Side-chain changes in a minibinder against a LigA domain protein

The target is the extradiol ring-cleavage dioxygenase LigAB LigA subunit domain-containing protein.

Target sequence: MSVYLLNKILYMTDNDADFRKRTRDNAEETVKSFPLSGEEIEALITGDVGALYRMGVHTFFLNHLGRYNLFGVTRENYLERIRNGMDYDPRFDQGEMPVQYVPEEK

Starting minibinder sequence: GNFSYYYNLYFRQSGSDPEDILALVRSFLAKMKKDAKKVYEKIDNEELADLFKMMIHTIFKDFLGVDDVEIHVKVFKSKNGDTLVKINVKLQ

Folding the sequences together gives this model.
């Protein structure tokens, strides 16, 4: 149930400009308005991309964090954060991220 | 549970390779399969259908520059109890 919400929240940051603005301007308040666990809230507000990935958030939605500079995640630090603190999977570069994907600010 | 997936993709534009879209969809399925027994076993069929819809929309938007696509996702059980996901995508 919560993993669906995590993915949906990040989908909404790309597809709902008003929600994206609330998330950027009032990050903690916005995240806490959802019925998420303390672990999930902490991972979001600290921009712990690796933890979100391990929880089941798909990289297609995770990239929005770097695209829109949410929760301290930037295009420049995104790859470090997703790799930091996680077991490396050789398929990560081939199957878990799109070959042509590069985070873009919009 | 076990997940079995199939999908139909319809393209009318010449500039996109269907194999790239299939690779992206397969990466989503691989992620779900890798985590499924711990993470996605508790997701219901409606939420699963919505997840696939959001993922396909994101693929088209980010990689093809097409935001207005018609996406239909149907989740059902096969005769032997597998969860099947049917994905139909039509360009508007």
């Amino acid at each position: 149930m919560s993993v669906y919400l995590l993915n949906k929240i990040l989908y909404m940051t790309d597809n709902d400009a008003d929600f994206r603005k609330r998330t950027r301007d009032n990050a903690e308040e916005t995240v806490k308005s959802f019925p998420l666990s303390g672990e999930e809230i902490e991972a979001l507000i600290t921009g712990d991309v690796g933890a979100l990935y391990r929880m089941g958030v798909h990289t297609f939605f995770l990239n929005h964090l770097g695209r829109y500079n949410l929760f301290g995640v930037t295009r420049e630090n995104y790859l470090e954060r997703i790799r930091n603190g996680m077991d490396y999977d050789p398929r990560f570069d081939q199957g878990e991220m799109p070959v042509q994907y590069v985070p873009e600010e919009k | 549970g076990n997940f079995s997936y199939y999908y139909n993709l319809y393209f009318r534009q010449s500039g996109s390779d269907p194999e790239d879209i299939l690779a992206l969809v397969r990466s989503f399925l691989a992620k779900m399969k890798k985590d499924a027994k711990k993470v996605y076993e508790k997701i219901d069929n409606e939420e699963l259908a919505d997840l696939f819809k959001m993922m396909i929309h994101t693929i088209f938007k980010d990689f093809l520059g097409v935001d207005d696509v018609e996406i239909h996702v149907k989740v059902f059980k096969s005769k032997n109890g597998d969860t099947l996901v049917k994905i139909n995508v039509k360009l508007q």

All structures and binding effects described here are computed predictions, not experimental measurements.

1. With D35E and F63Y, the modelled complex seems about as tightly bound as the starting design, which remains the current lead. On the binder's first helix, Asp35 grazes target Gly56, and the longer Glu35 only grazes target His58. On its second helix, Phe63 lies against target Pro98 and Tyr101, whereas Tyr63 lies against target Phe60 and Val99. The pair appears to trade contacts without a net gain.

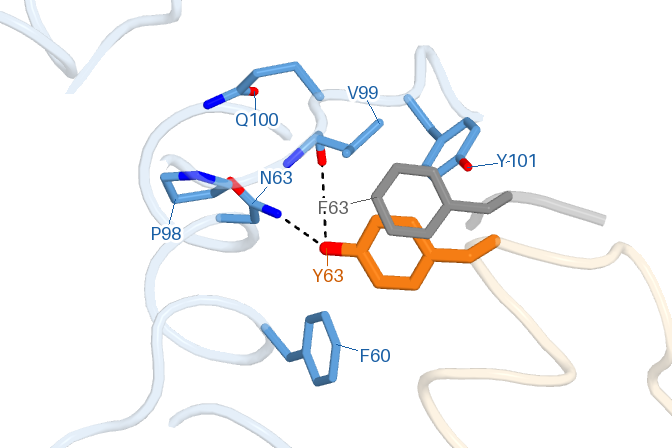
F63Y near target Phe60, Pro98, Val99 and Tyr101, with the old side chain gray, the new one orange and target residues blue. In every panel, a dashed line is a polar contact in that particular model; the discussion ignores those that don't recur across predictions.

2. For F28R, the binding prediction is essentially unchanged, and the swap is not kept. Phe28, on the binder's first helix, only brushes target His58, while Arg28 rests against target Phe60. Arginine can lie along an aromatic ring, but here that contact brings no evident benefit.

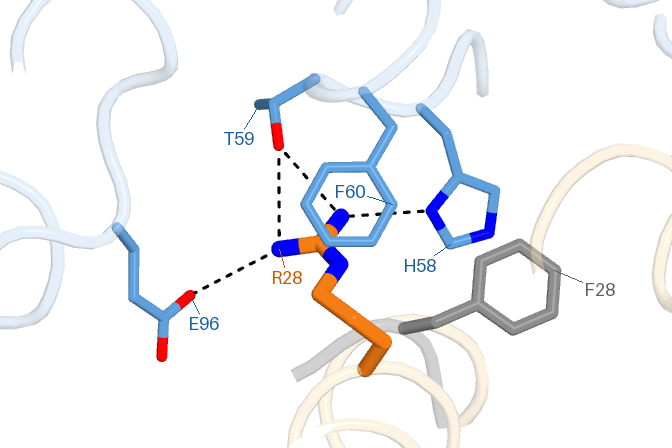
F28R with target His58, Thr59, Phe60 and Glu96.

3. Per the model, H57N probably impairs recognition of the target, so the current lead stands. His57, on the binder's second helix, both hydrogen-bonds to target Tyr11 and packs against it. Asn57 keeps the bond but loses the packing, which suggests that the histidine ring contributes a surface that a small amide cannot replace.

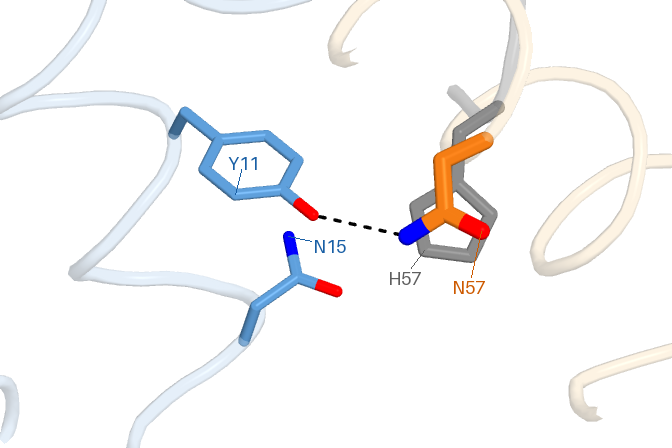
H57N beside target Tyr11 and Asn15.

4. Variant M54A is predicted to be strongly affinity-lowering and is discarded. Met54 extends from the binder's second helix to target Lys8, Tyr11 and Phe61. The alanine variant cannot be placed reliably on the target, so its contacts are unknown. A lone methyl group presumably leaves empty much of the space that the long, nonpolar methionine fills.

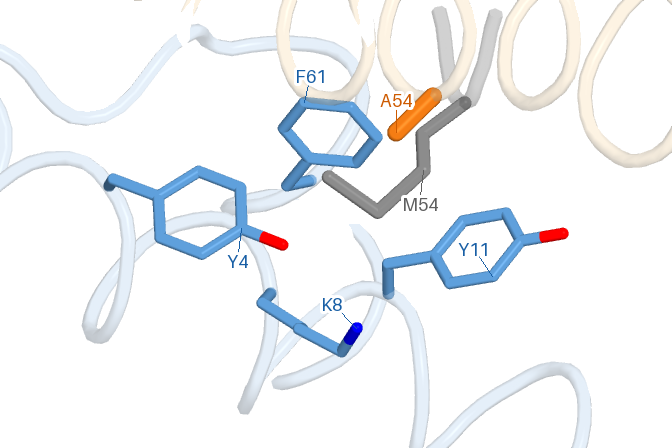
M54A laid onto the earlier design's pose, among target Tyr4, Lys8, Tyr11 and Phe61.

5. Together, D20R and F63Y leave the binder's predicted hold on the target tighter, and this variant becomes the current lead. Binder position 20, in the first helix, has no lasting target contact before or after. Binder Tyr63 leaves target Pro98 and Tyr101 to pack against target Phe60 and hydrogen-bond to target Asn63, as suits a ring bearing a hydroxyl. The binder also shifts, and its Asp62 gains a hydrogen bond to target His64. Since F63Y brings no gain alongside D35E in round 1, and neither swap is tested alone, the credit stays with the pair.

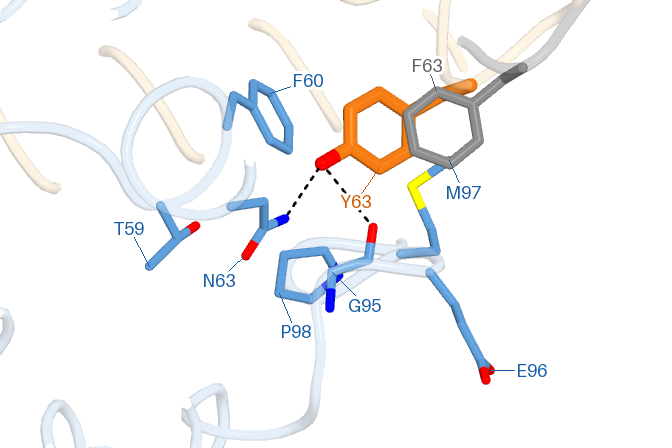
F63Y with target Phe60, Asn63, Met97 and Pro98.

6. In the T58S variant, the computed bond with the target is weaker than in the current lead, so threonine stays. Thr58, on the binder's second helix, lightly touches target Tyr11, Phe60, Phe61 and His64; Ser58 lightly touches target Tyr11, Asn15 and Phe61. The binder moves, and its Asp62 and Tyr63 lose the hydrogen bonds gained in round 5. Threonine's extra methyl group may help to seat the helix despite its faint contacts.

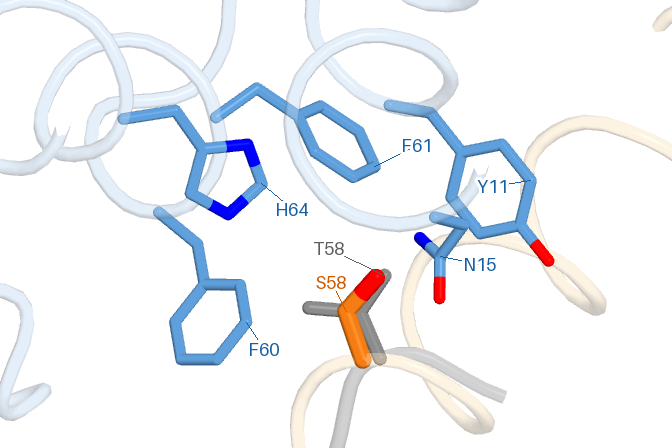
T58S among target Tyr11, Asn15, Phe60, Phe61 and His64.

7. With V39L and M54V, the modelled complex seems much more loosely bound, and both swaps are dropped. Val39, on the binder's first helix, sits against target Val3, which Leu39 scarcely contacts. Binder Val54 still meets target Lys8 and Tyr11 but loses methionine's contacts with target Tyr4 and Phe61. In the altered pose, other first-helix contacts disappear and binder Lys34 approaches the like-charged target Arg91. A shortened side chain at binder position 54 is a plausible cause, given round 4, although V39L may share the responsibility.

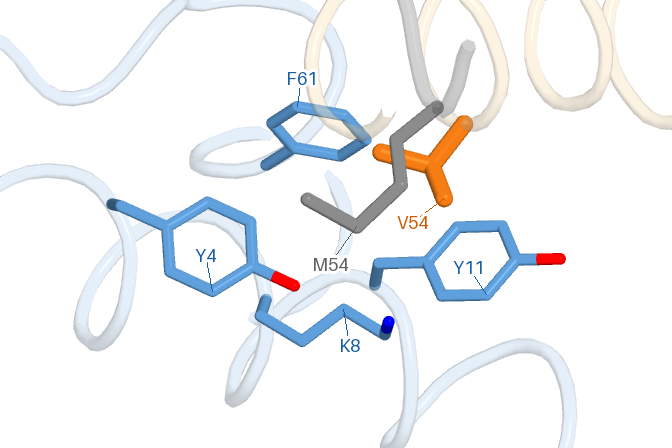
M54V among target Tyr4, Lys8, Tyr11 and Phe61.

8. For K42T with L51H, predicted binding is weakened relative to the current lead, and neither is retained. Binder Thr42, in the first helix, loses lysine's glancing contact with target Met1. On the second helix, binder Leu51 packs against target Asn7, whereas His51 hydrogen-bonds to it and leans on target Tyr4. The binder repositions, separating its Leu24 from target Phe60 and its Lys31 from target Tyr53. The new hydrogen bond apparently fails to offset these losses.

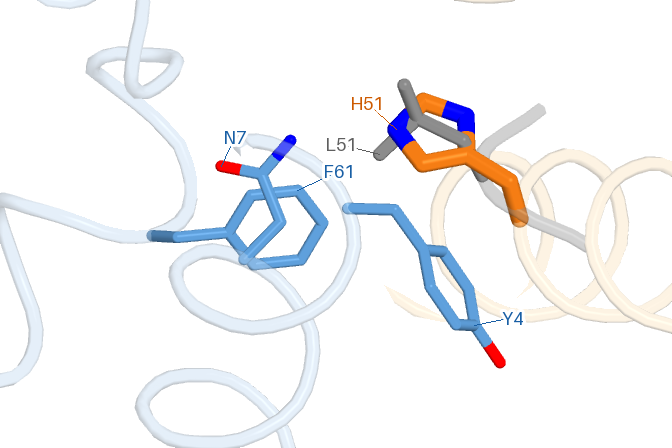
L51H beside target Tyr4, Asn7 and Phe61.

9. Per the model, L24G probably leaves recognition of the target intact, and the current lead is unchanged. Leu24, on the binder's first helix, contacts target Phe60 and Val99, while Gly24 only skims Phe60 in a shifted pose. That packing therefore appears dispensable, even though glycine also tends to destabilize helices.

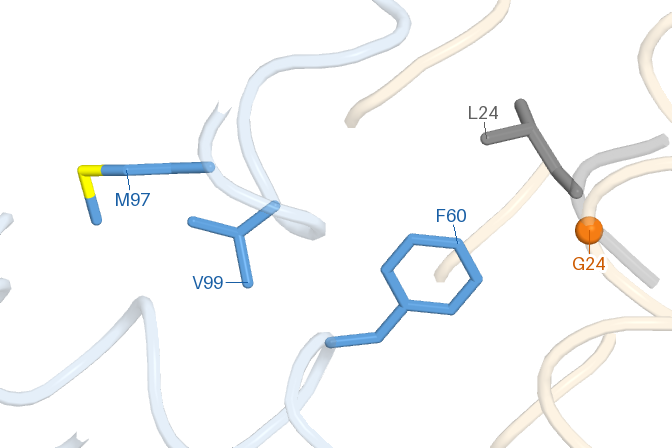
L24G near target Phe60, Met97 and Val99.

10. Variant E47G is computed to be affinity-lowering and is set aside. Glu47, on the binder's second helix, lies against target Tyr4; Gly47 hardly reaches it, and the pose changes. The cost may come from losing glutamate's methylene groups beside the ring, from glycine loosening the helix, or from both.

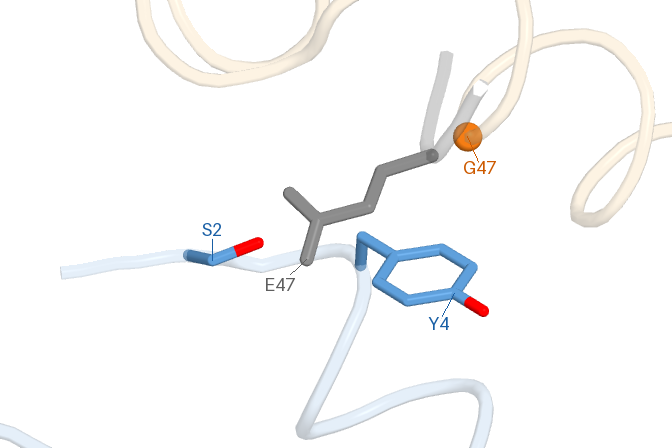
E47G with target Ser2 and Tyr4.

11. M32F and D35Y leave the binder's modelled hold on the target tighter, and both enter the current lead. On the binder's first helix, Met32 has no stable target contact, while Phe32 brushes target His58. Binder Asp35 merely grazes target Tyr53 and Gly56, but Tyr35 packs against target His58 and hydrogen-bonds to target Asn7 and the Gly56 backbone. As the binder resettles, its Thr58 gains packing with target Phe60, while its Leu24, Phe28 and Lys31 give up contacts. Tyrosine's ring and hydroxyl seem well matched to this partly polar site, although the round does not separate the two swaps.

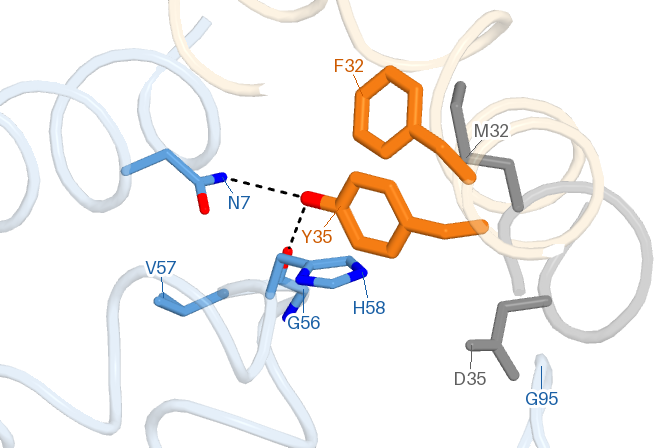
D35Y and M32F near target Asn7, Gly56 and His58, with the old binder laid onto the new pose.

12. In the F28L variant, the bond with the target is predicted to be about as strong as in the current lead, which keeps phenylalanine. Binder Phe28 now rests on target Phe60, whereas Leu28 makes only slight contact with target Phe60 and Met97. Binder Leu24 picks up target Val102, and binder Glu47 loses target Met1. Taken with round 2, this suggests that position 28 does not require a ring.

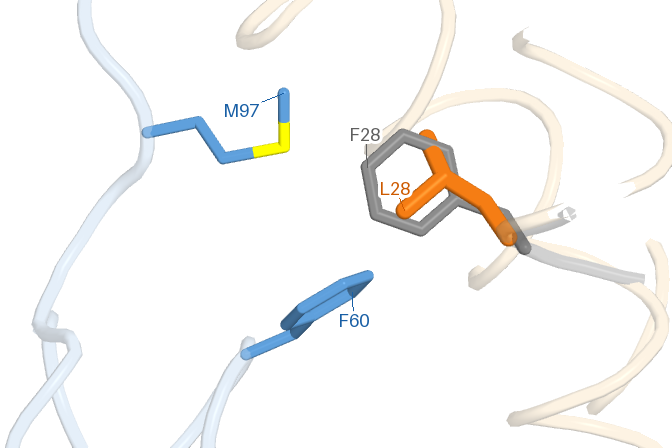
F28L beside target Phe60 and Met97, with the old binder laid onto the new pose.

13. With K38R, the computed complex seems more tightly bound, and the swap is carried forward. Lys38, on the binder's first helix, scarcely meets target Tyr53, while Arg38 hydrogen-bonds to that residue's backbone. Binder Val39 also gains packing against target Gly56. Arginine's longer reach and additional donor groups probably make the backbone carbonyl easier to engage.

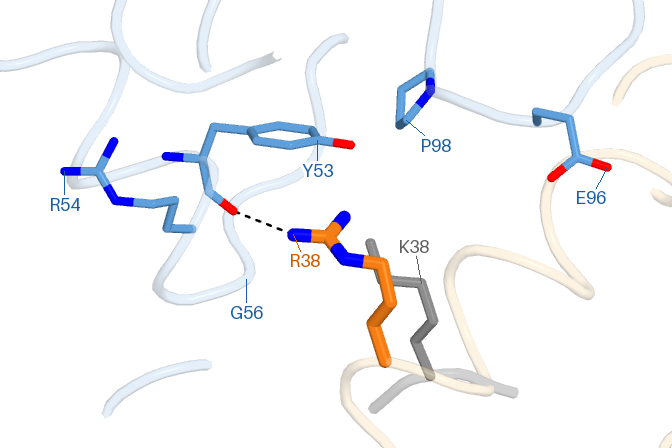
K38R with target Tyr53, Arg54 and Gly56.

14. For I43V, predicted binding is about level with the current lead, and isoleucine stays. Ile43, in a binder loop, packs against target Tyr4, while the smaller Val43 only skims target Met1, Val3 and Tyr4. Binder Leu51 gains contact with that same tyrosine, which may compensate.

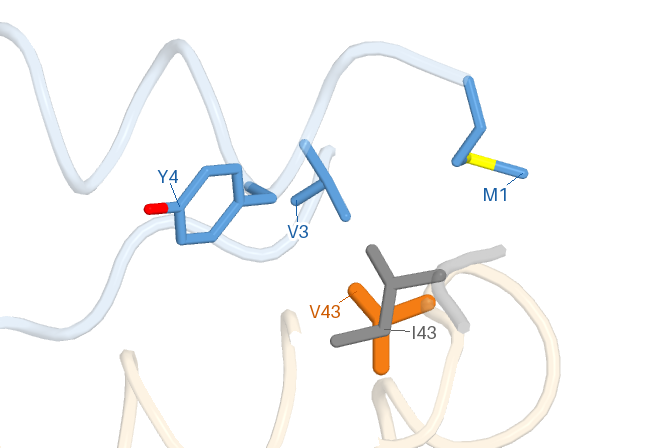
I43V near target Met1, Val3 and Tyr4.

15. Per the model, P18L with I59L probably enhances recognition of the target, and the variant becomes the current lead. Binder position 18, in the first helix, makes no persistent target contact in either form. On the second helix, binder Leu59 meets target Phe60 as Ile59 does. Binder Tyr63 gains target Met97, while binder Met55 loses target Phe60. These contacts do not clearly explain the gain; leucine favors helices more than either residue it replaces, so the effect may be indirect.

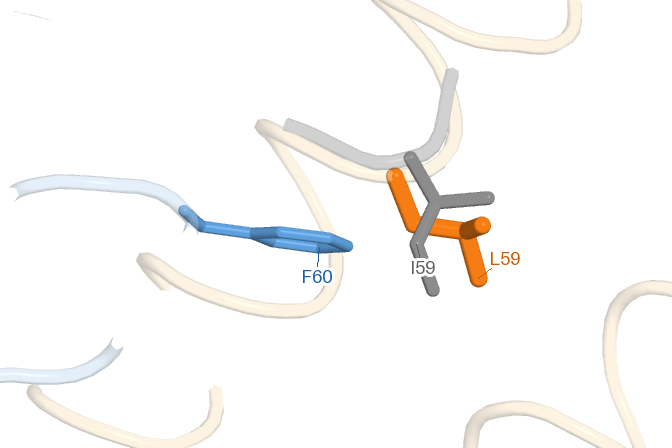
I59L beside target Phe60.

16. The variant combining K34N and Y35R is predicted to be strongly affinity-lowering and is not adopted. Binder position 34, in the first helix, forms no regular target contact with either residue. Binder Arg35 packs against and hydrogen-bonds to target Tyr53, abandoning tyrosine's contacts with target Asn7, Gly56 and His58. The pose changes: binder Phe28 and Tyr40 gain contacts, but its Phe32 and Ile43 lose packing and its Lys61 loses a hydrogen bond to the target Asp14 backbone. Losing Tyr35 is the likelier cause, though it is not isolated.

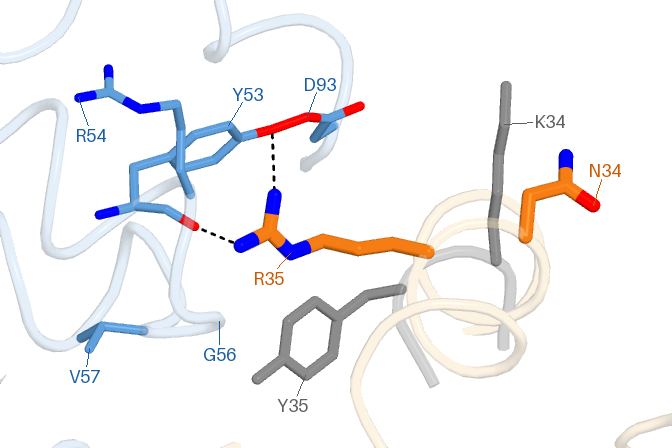
Y35R and K34N near target Tyr53, Arg54 and Gly56, with the old binder laid onto the new pose.

The best design overall is that of round 15, which carries P18L, D20R, M32F, D35Y, K38R, I59L and F63Y. Its interface is confidently modelled, and it is predicted to bind far better than the starting design.

Final sequence: GNFSYYYNLYFRQSGSDLERILALVRSFLAKFKKYAKRVYEKIDNEELADLFKMMIHTLFKDYLGVDDVEIHVKVFKSKNGDTLVKINVKLQ

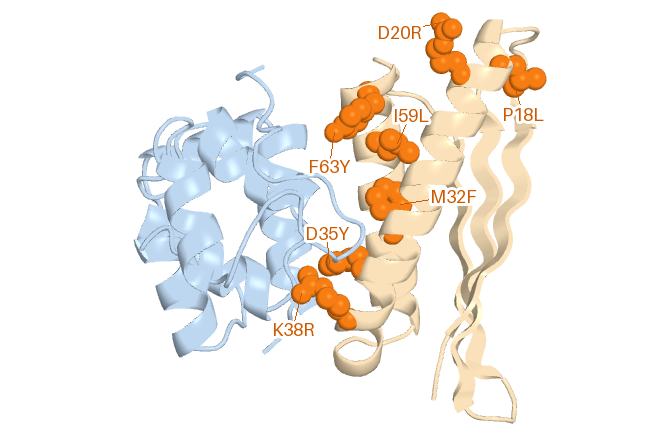
The whole final complex, with the target pale blue, the binder pale orange and side chains that differ from the start as orange spheres.

The predictions favor a binder whose second helix places a long, nonpolar Met54 among target Tyr4, Lys8, Tyr11 and Phe61. Around it, they prefer binder His57 for packing and hydrogen bonding at target Tyr11, binder Glu47 against target Tyr4, and binder Thr58 beside target Phe60. Binder Phe32, Leu59 and Tyr63, each introduced in a favorable pair, also cover that phenylalanine. Salt bridges join binder Asp50, Lys61 and Asp62 to target Lys8, Asp14 and Arg67, respectively, although no swap tests them.

On the binder's first helix, the predictions favor Tyr35, whose ring and hydroxyl suit target Asn7, Gly56 and His58, and Arg38, although its backbone hydrogen bond is not evident in the final complex. Binder positions 24, 28 and 43 tolerate the swaps tried. The predictions disfavor shortening binder residues 47, 54, 57 or 58 and, on the evidence of paired swaps only, placing histidine at 51 or arginine at 35, where new hydrogen bonds come with a displaced binder and lost packing.